# Notebook: a helical minibinder against a HIT family protein

## The surface and the starting design

The binder covered a patch of the target built from loops and helical stretches, where greasy side chains sat among acidic and basic ones. The target was a HIT family protein from Aestuariimicrobium, and the binder was an 80-residue minibinder. Structures and binding effects alike were computed from models; none has been tested at the bench.

Target sequence: MSMEGCIFCRIVKGDVPAREVFRDDTAVAFLDLSPKSPGHTLVVPTTHTENLTSEPAGLALMADAVTTVARTITDRLGASGVTAQINSGAAAGQEVFHLHVHLIPRYQPGQSPRGGPDEMLTQLLGS

Starting binder sequence: SELERELEELREASRRAMRRNREEYERRRREEGDSEELREELRRKSNEIYIDFVIYMLAIEAGIDREKYSVESFENKFLQ

Modelled complex:
């Protein structure tokens, strides 16, 4: 179900700009505007589902995309690890009610890439 | 830089607005019971905050309409 008032549905449709790092038929991934670390990325399913327990099961639909983006972060930003976090429901801190996985890069001291979101996007896209 | 400081202030204001919205929802849920109407208000307000946060980020980065798009005006809209 596509929700007219959902900001992430609008990003999926291309109606709202985002710094996209991945897109296919199942998912769109884009940089978080309030990153916890360089390269903090959100992965959202192209089908609107509100949270982890909603139908259809959005996490299953985009599982390959989540893995691909996490690998890209590791390979291209030099992250030593990636925290994958889902806040399902308001009580868990969910703020946008379209399912999304936070992929939060983790770096060894001194290994964090320099630069802002444009530099992160450039590195993640491979150019 | 001054731009980076302003953008970080906007991020903080957005986080506060979102937290306030969730807290108001939780308060009303405890007092009135959960309802589709209450959940829809939570979703509507969250989308409004996020959309404006995107617009303000872009405008501040571009230096466009600074009297209209400022951290103060964002705070006045969502935190007053």
């Amino acid at each position: 179900m596509s929700m007219e008032g959902c900001i992430f549905c609008r990003i999926v449709k291309g109606d709202v700009p985002a710094r996209e790092v991945f897109r296919d038929d199942t998912a769109v991934a884009f940089l978080d505007l309030s990153p916890k670390s360089p390269g903090h990325t959100l992965v959202v399913p192209t089908t609107h589902t509100e949270n982890l327990t909603s139908e259809p099961a959005g996490l299953a639909l985009m599982a390959d995309a989540v893995t691909t983006v996490a690998r890209t972060i590791t390979d291209r930003l030099g992250a030593s690890g990636v925290t994958a976090q889902i806040n399902s429901g308001a009580a868990a801190g969910q703020e946008v009610f379209h399912l999304h996985v936070h992929l939060i890069p983790r770096y060894q001291p001194g290994q964090s890439p320099r630069g802002g979101p444009d530099e992160m996007l450039t590195q993640l896209l491979g150019s | 830089s001054e731009l980076e400081r302003e953008l970080e202030e906007l991020r903080e204001a957005s986080r506060r607005a979102m937290r306030r919205n969730r807290e108001e929802y939780e308060r009303r849920r405890r007092e009135e019971g959960d309802s589709e109407e209450l959940r829809e208000e939570l979703r509507r307000k969250s989308n409004e905050i996020y959309i404006d946060f995107v617009i303000y980020m872009l405008a501040i980065e571009a230096g466009i309409d600074r009297e209209k798009y400022s951290v103060e005006s964002f705070e006045n809209k969502f935190l007053q």

Two binder helices made the contact. Helix 1 ran past the target's L33, S34 and E95. Helix 2 crossed E50 and F97, then the greasy group of I7, F8 and V96, and then L33, with its far end near R19. At each step, changes were made to the running best, the strongest predicted design up to that point.

## R22K with R43K

On helix 1 of the binder, R22 lay against the target's G93 and formed a salt bridge with E95. On helix 2, R43 paired with E50 and rested on E50 and F97. Both arginines became lysines. The R22K, R43K variant, set against the running best, was predicted to be a far stronger binder of the target, and both changes were carried forward.

K22 and K43 kept their salt bridges, though K22 lost G93. Further along helix 2, V54 now reached I7, M57 reached L33 and L58 reached P17, while L42 lost F97. Lysine preserved the positive charge, and the added greasy contacts may explain the gain, but the two changes cannot be separated.

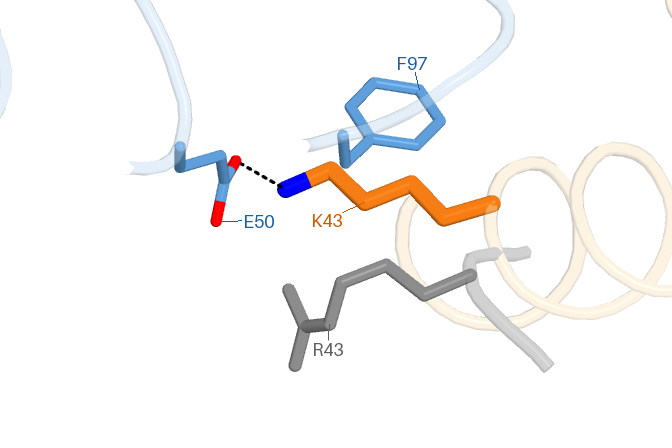
R43K near the target's E50 and F97, with the old side chain gray, the new one orange and the target's residues blue. These views use one predicted model apiece and draw its polar contacts as dashes; the discussion ignores those that don't recur across predictions.

## L42V with N47D

Both positions were on helix 2. L42 only grazed the target's A90, and N47 sat lightly near G5 and E95. The L42V, N47D form of the binder was modelled as gripping the target far less tightly, so the running best stood.

V42 had no lasting contact, and D47 skimmed E95 and F97. Placing an acid near the acidic E95 probably hurt, though the shorter V42 may have contributed.

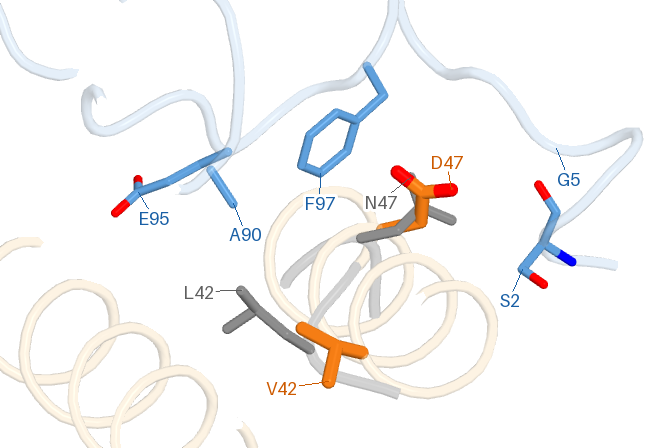
L42V and N47D near the target's S2, G5, A90, E95 and F97.

## R15S

R15, on helix 1, had only a light touch on the target's S34. Here it was shortened to serine. Carrying R15S, the binder was expected to attach to the target far less firmly, and R15 was kept.

S15 made no steady contact. Elsewhere K43 settled against E50, but M57 lost L33. Serine lacks arginine's length and charge, yet the drop looks larger than so light a contact would suggest.

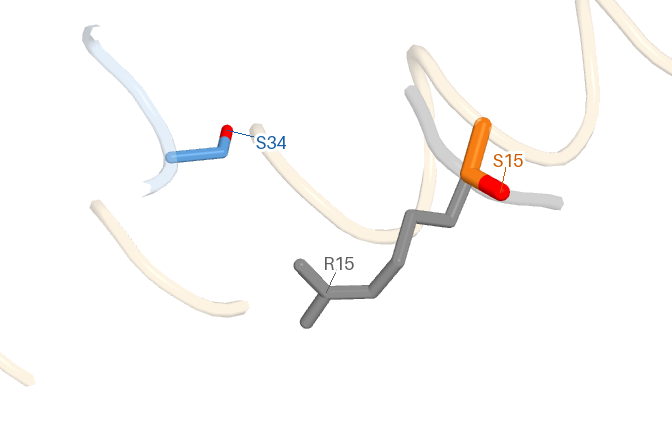
R15S near the target's S34.

## L58M

L58, near the end of helix 2, rested on the target's P17. Methionine is similarly greasy but more flexible. The L58M variant, set against the running best, was predicted to be a weaker binder of the target, and leucine stayed.

M58 still rested on P17, so the contacts do not explain the loss.

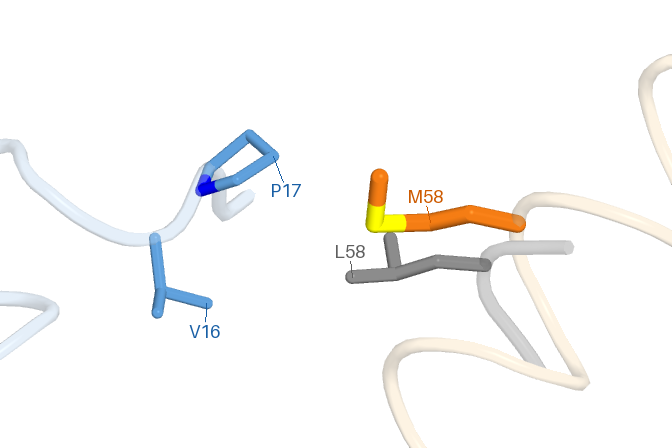
L58M near the target's V16 and P17.

## R15Y with K43R

R15 again started from its light touch on the target's S34, while K43 paired with E50 and lay against F97. The R15Y, K43R form of the binder was modelled as gripping the target far less tightly, and neither change was kept.

Neither new side chain could be placed with confidence, so there are no contacts to reason from. Tyrosine did remove the positive charge at 15, as serine had, but K43R may share the blame.

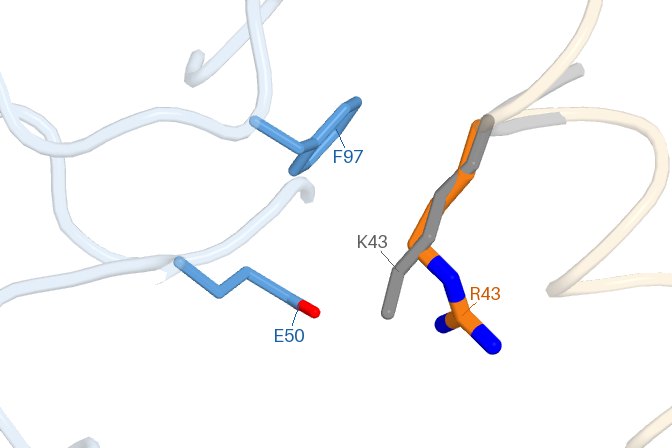
K43R, laid onto the earlier design's pose, near the target's E50 and F97.

## M18Q with M57Y

M18, on helix 1, lay against the target's E95, and M57, on helix 2, against L33. Carrying M18Q and M57Y, the binder was expected to attach to the target more firmly. Both joined the running best.

Q18 and Y57 held the same neighbors as the methionines, and S46 gained a side-chain hydrogen bond to the backbone of E95. A polar glutamine plausibly suits the charged E95 better than methionine does, but the gain belongs to the pair.

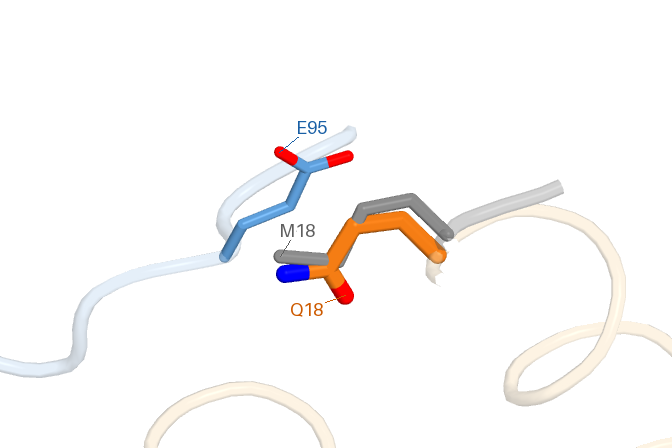
M18Q near the target's E95.

## Q18R with S46N

Q18 rested on the target's E95, and the side chain of S46 hydrogen-bonded to that residue's backbone. The Q18R, S46N variant, set against the running best, was predicted to be a weaker binder of the target, and the running best was unchanged.

R18 added a salt bridge with E95, and N46 kept the backbone hydrogen bond. E40 also bonded to the backbone of M1, and N47 met G5 and C6. Y50, however, lost F8. That lost aromatic contact may be part of the cost, since the local gains evidently did not pay.

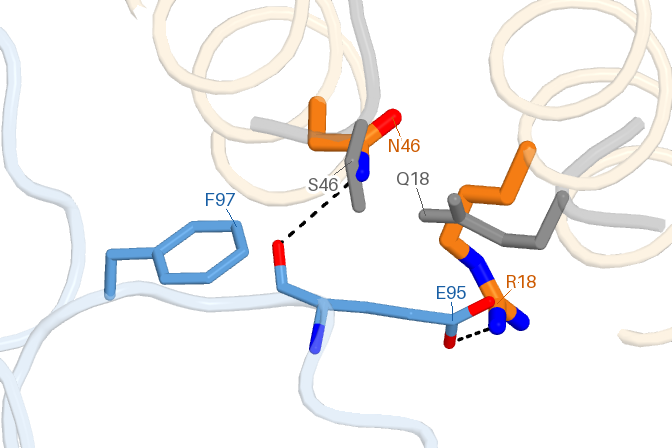
Q18R and S46N near the target's E95 and F97.

## R11W with L42R

R11, on helix 1, lay on the target's S34, and its side chain hydrogen-bonded to the backbone of L33. L42 rested on A90. The R11W, L42R form of the binder was modelled as gripping the target less tightly, and both original residues stayed.

W11 remained on S34 and hydrogen-bonded to it, but the bond to L33 was gone. R42 still met A90. Elsewhere R15 paired with E95, K43 touched E50, and N47 bonded to the backbone of F97. Losing the L33 bond may have outweighed these gains, though L42R is not cleared.

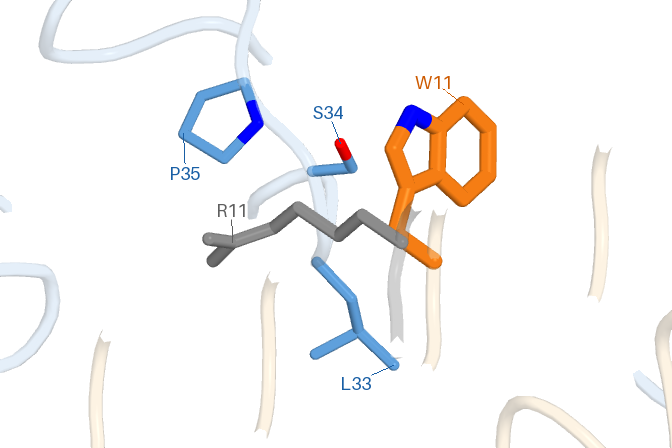
R11W near the target's L33, S34 and P35.

## E48W

E48, on helix 2, had no steady contact with the target. Carrying E48W, the binder was expected to attach to the target far less firmly, so the glutamate remained.

W48 found no steady contact either. The contacts therefore offer no explanation; all that is plain is that a charged side chain had been traded for a bulky aromatic one.

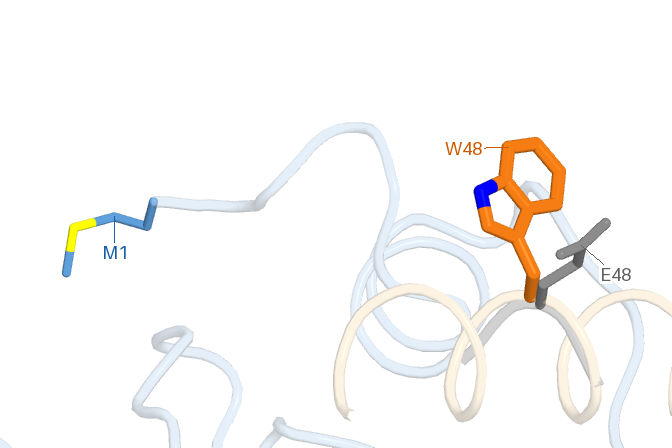
E48W near the target's M1.

## F53L

F53, in the middle of helix 2, lay against the target's L33. The F53L variant, set against the running best, was predicted to be a far weaker binder of the target, and phenylalanine was retained.

L53 merely brushed L33, although N47 gained a hydrogen bond to the backbone of I7. Leucine is smaller and lacks the aromatic ring, which probably left L33 poorly covered.

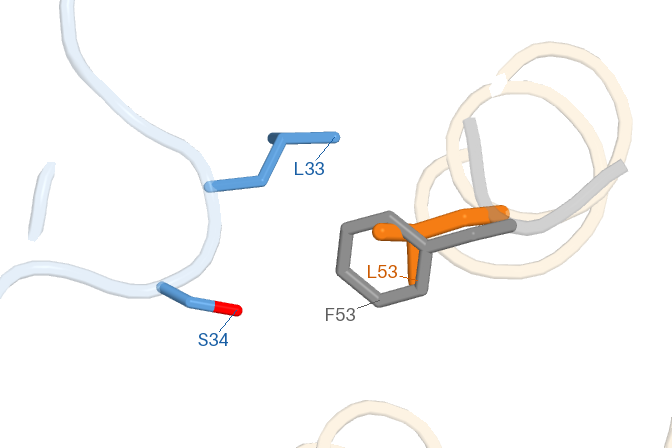
F53L near the target's L33 and S34.

## R11Y with F53R

This step returned to R11, with its place on the target's S34 and its hydrogen bond to the backbone of L33, and to F53, which covered L33. The R11Y, F53R form of the binder was modelled as gripping the target far less tightly. Neither change was adopted.

Y11 stayed on S34 without the bond to L33, and R53 hydrogen-bonded to S34 instead of covering L33. A charged side chain is a poor substitute for an aromatic one beside a leucine, so F53R probably hurt, but the two effects are mixed.

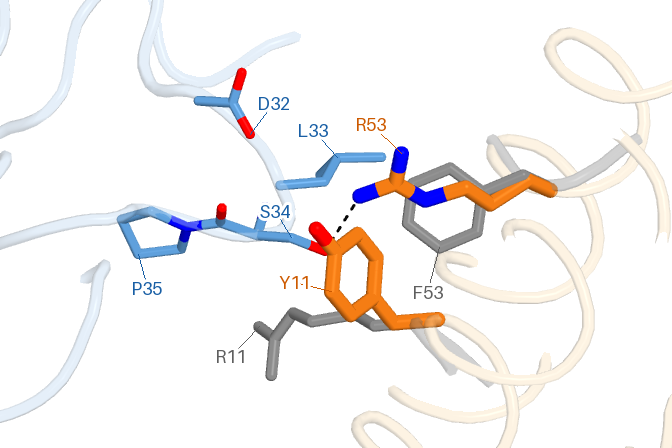
R11Y and F53R near the target's D32, L33, S34 and P35.

## R44E with S46Q

R44 had no steady contact, while the side chain of S46 hydrogen-bonded to the backbone of the target's E95. Carrying R44E and S46Q, the binder was expected to attach to the target far less firmly, and the running best held.

E44 still touched nothing steadily. Q46 lay against E95 but lost the hydrogen bond, a likely cost of the longer side chain. What the charge reversal at 44 did is unclear.

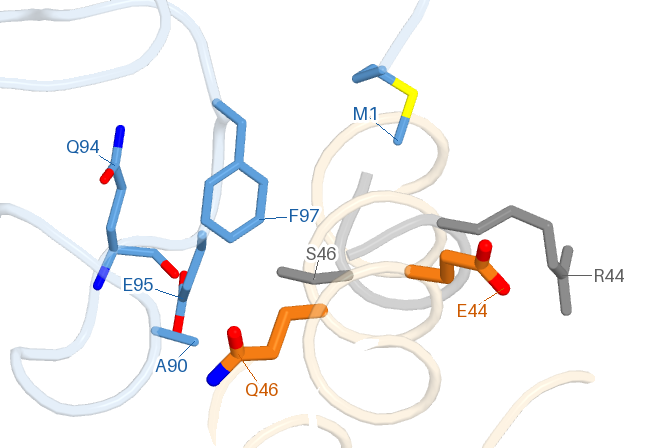
R44E and S46Q near the target's M1, A90, Q94, E95 and F97.

## R11A with K22R

R11 held S34 and the backbone of L33 on the target, and K22 formed its salt bridge with E95. The R11A, K22R variant, set against the running best, was predicted to be a weaker binder of the target, so both residues stayed.

R22 kept the salt bridge and A11 still met S34, while R15 gained a hydrogen bond to S34. Alanine's side chain cannot hydrogen-bond, so losing the link to L33 is a likely cause, with K22R a possible contributor.

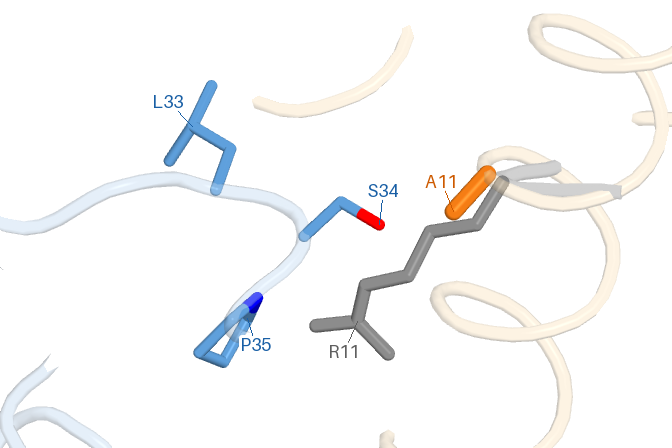
R11A near the target's L33, S34 and P35.

## L58F

L58 rested on the target's P17, and here it became the larger, aromatic phenylalanine. The L58F form of the binder was modelled as gripping the target about as tightly as before. With no clear gain, leucine was kept.

F58 touched L33 as well as P17, and K43 met E50. The extra size seems to have been tolerated without bringing a predicted benefit.

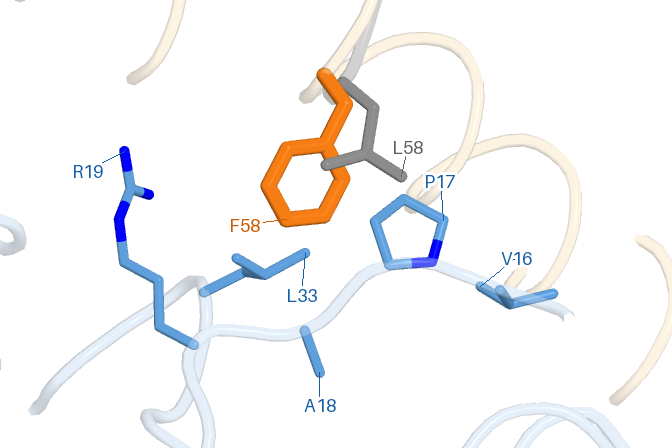
L58F near the target's V16, P17, A18, R19 and L33.

## E61L

E61, toward the end of helix 2, formed a salt bridge with the target's R19. Carrying E61L, the binder was expected to attach to the target far less firmly, and the glutamate stayed.

L61 only skimmed R19. An uncharged side chain cannot pair with arginine, and the lost salt bridge is the likely reason.

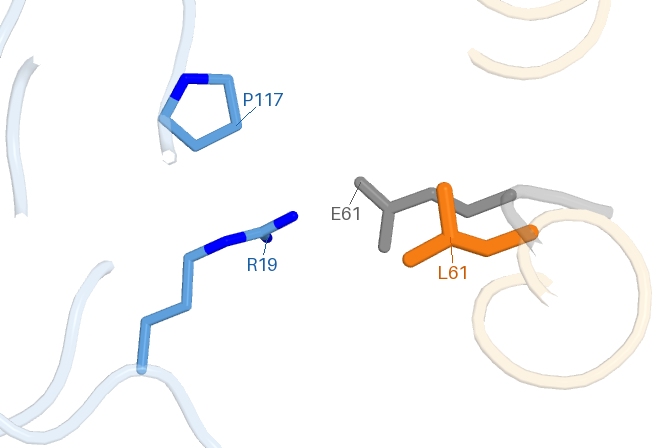
E61L near the target's R19 and P117.

## I51E

I51, on helix 2, lay against the target's I7. Glutamate put a negative charge there. The I51E variant, set against the running best, was predicted to be a stronger binder of the target, and the change was carried forward.

E51 still lay against I7 and formed a salt bridge with R10. N47 also met F97 and hydrogen-bonded to its backbone. The new pairing of opposite charges is the likeliest source of the gain.

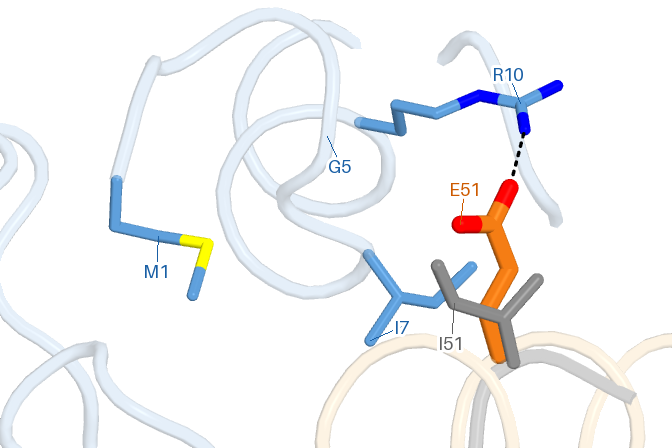
I51E near the target's M1, G5, I7 and R10.

## K22E with Y50D

K22 paired with the target's E95, and Y50 covered I7, F8 and V96. The K22E, Y50D form of the binder was modelled as gripping the target far less tightly, and both changes were dropped.

Neither new side chain had a reliable position. E22 would put like charges together near E95, and D50 lacks the ring that covered the greasy group; either could explain the loss.

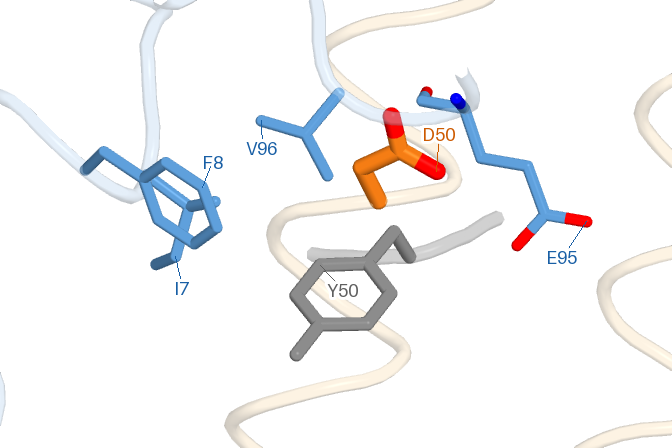
Y50D near the target's I7, F8, E95 and V96.

## L42V with E61I

L42 grazed the target's A90, and E61 held its salt bridge with R19. Carrying L42V and E61I, the binder was expected to attach to the target less firmly, and the running best remained.

Neither V42 nor I61 made a steady contact. As with leucine at 61, the lost charge pairing probably mattered, though L42V may have added to the loss.

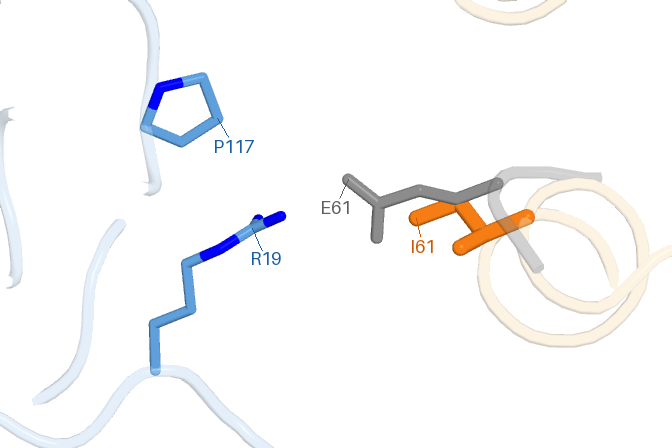
E61I near the target's R19 and P117.

## The overall best

The strongest predicted design was the one that carried R22K, R43K, M18Q, M57Y and I51E. It was modelled as a far stronger binder than the starting design, with a confidently predicted interface.

Final binder sequence: SELERELEELREASRRAQRRNKEEYERRRREEGDSEELREELKRKSNEIYEDFVIYYLAIEAGIDREKYSVESFENKFLQ

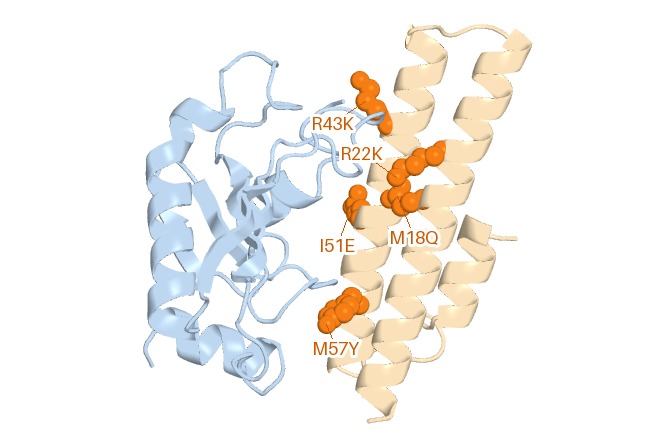
The whole final complex, target pale blue and binder pale orange, with the side chains that differ from the start as orange spheres.

## What this target wants from a binder

The predictions favor matching charge at the edges of the interface. Position 22 wants a positive side chain facing the target's E95, and 43 wants one facing E50; lysine was in the best design at both. Position 61 wants an acid for R19, and 51 gained from an acid that reached R10. Of these, the 51 and 61 lessons rest on changes tested alone.

Between those edges, aromatic side chains are favored. F53 covers L33, and leucine there was much worse by itself. Y50 covers I7, F8 and V96, and Y57 also meets L33, although both were tested only in pairs. At 58, leucine and phenylalanine were about equal over P17, while methionine was weaker.

Small polar contacts also seem worth protecting. R11 reaches the backbone of L33, and every replacement lost that bond and scored worse, always alongside another change. Serine at 46 reaches the backbone of E95; the alternatives also came in weaker pairs. Q18 suits E95, with the same caution.

The predictions advise against removing arginine at 15, putting tryptophan at 48, or placing an acid at 47 near E95, though the last was never tested alone. Positions 15 and 48 are a reminder that a residue with little visible contact can still matter in the model.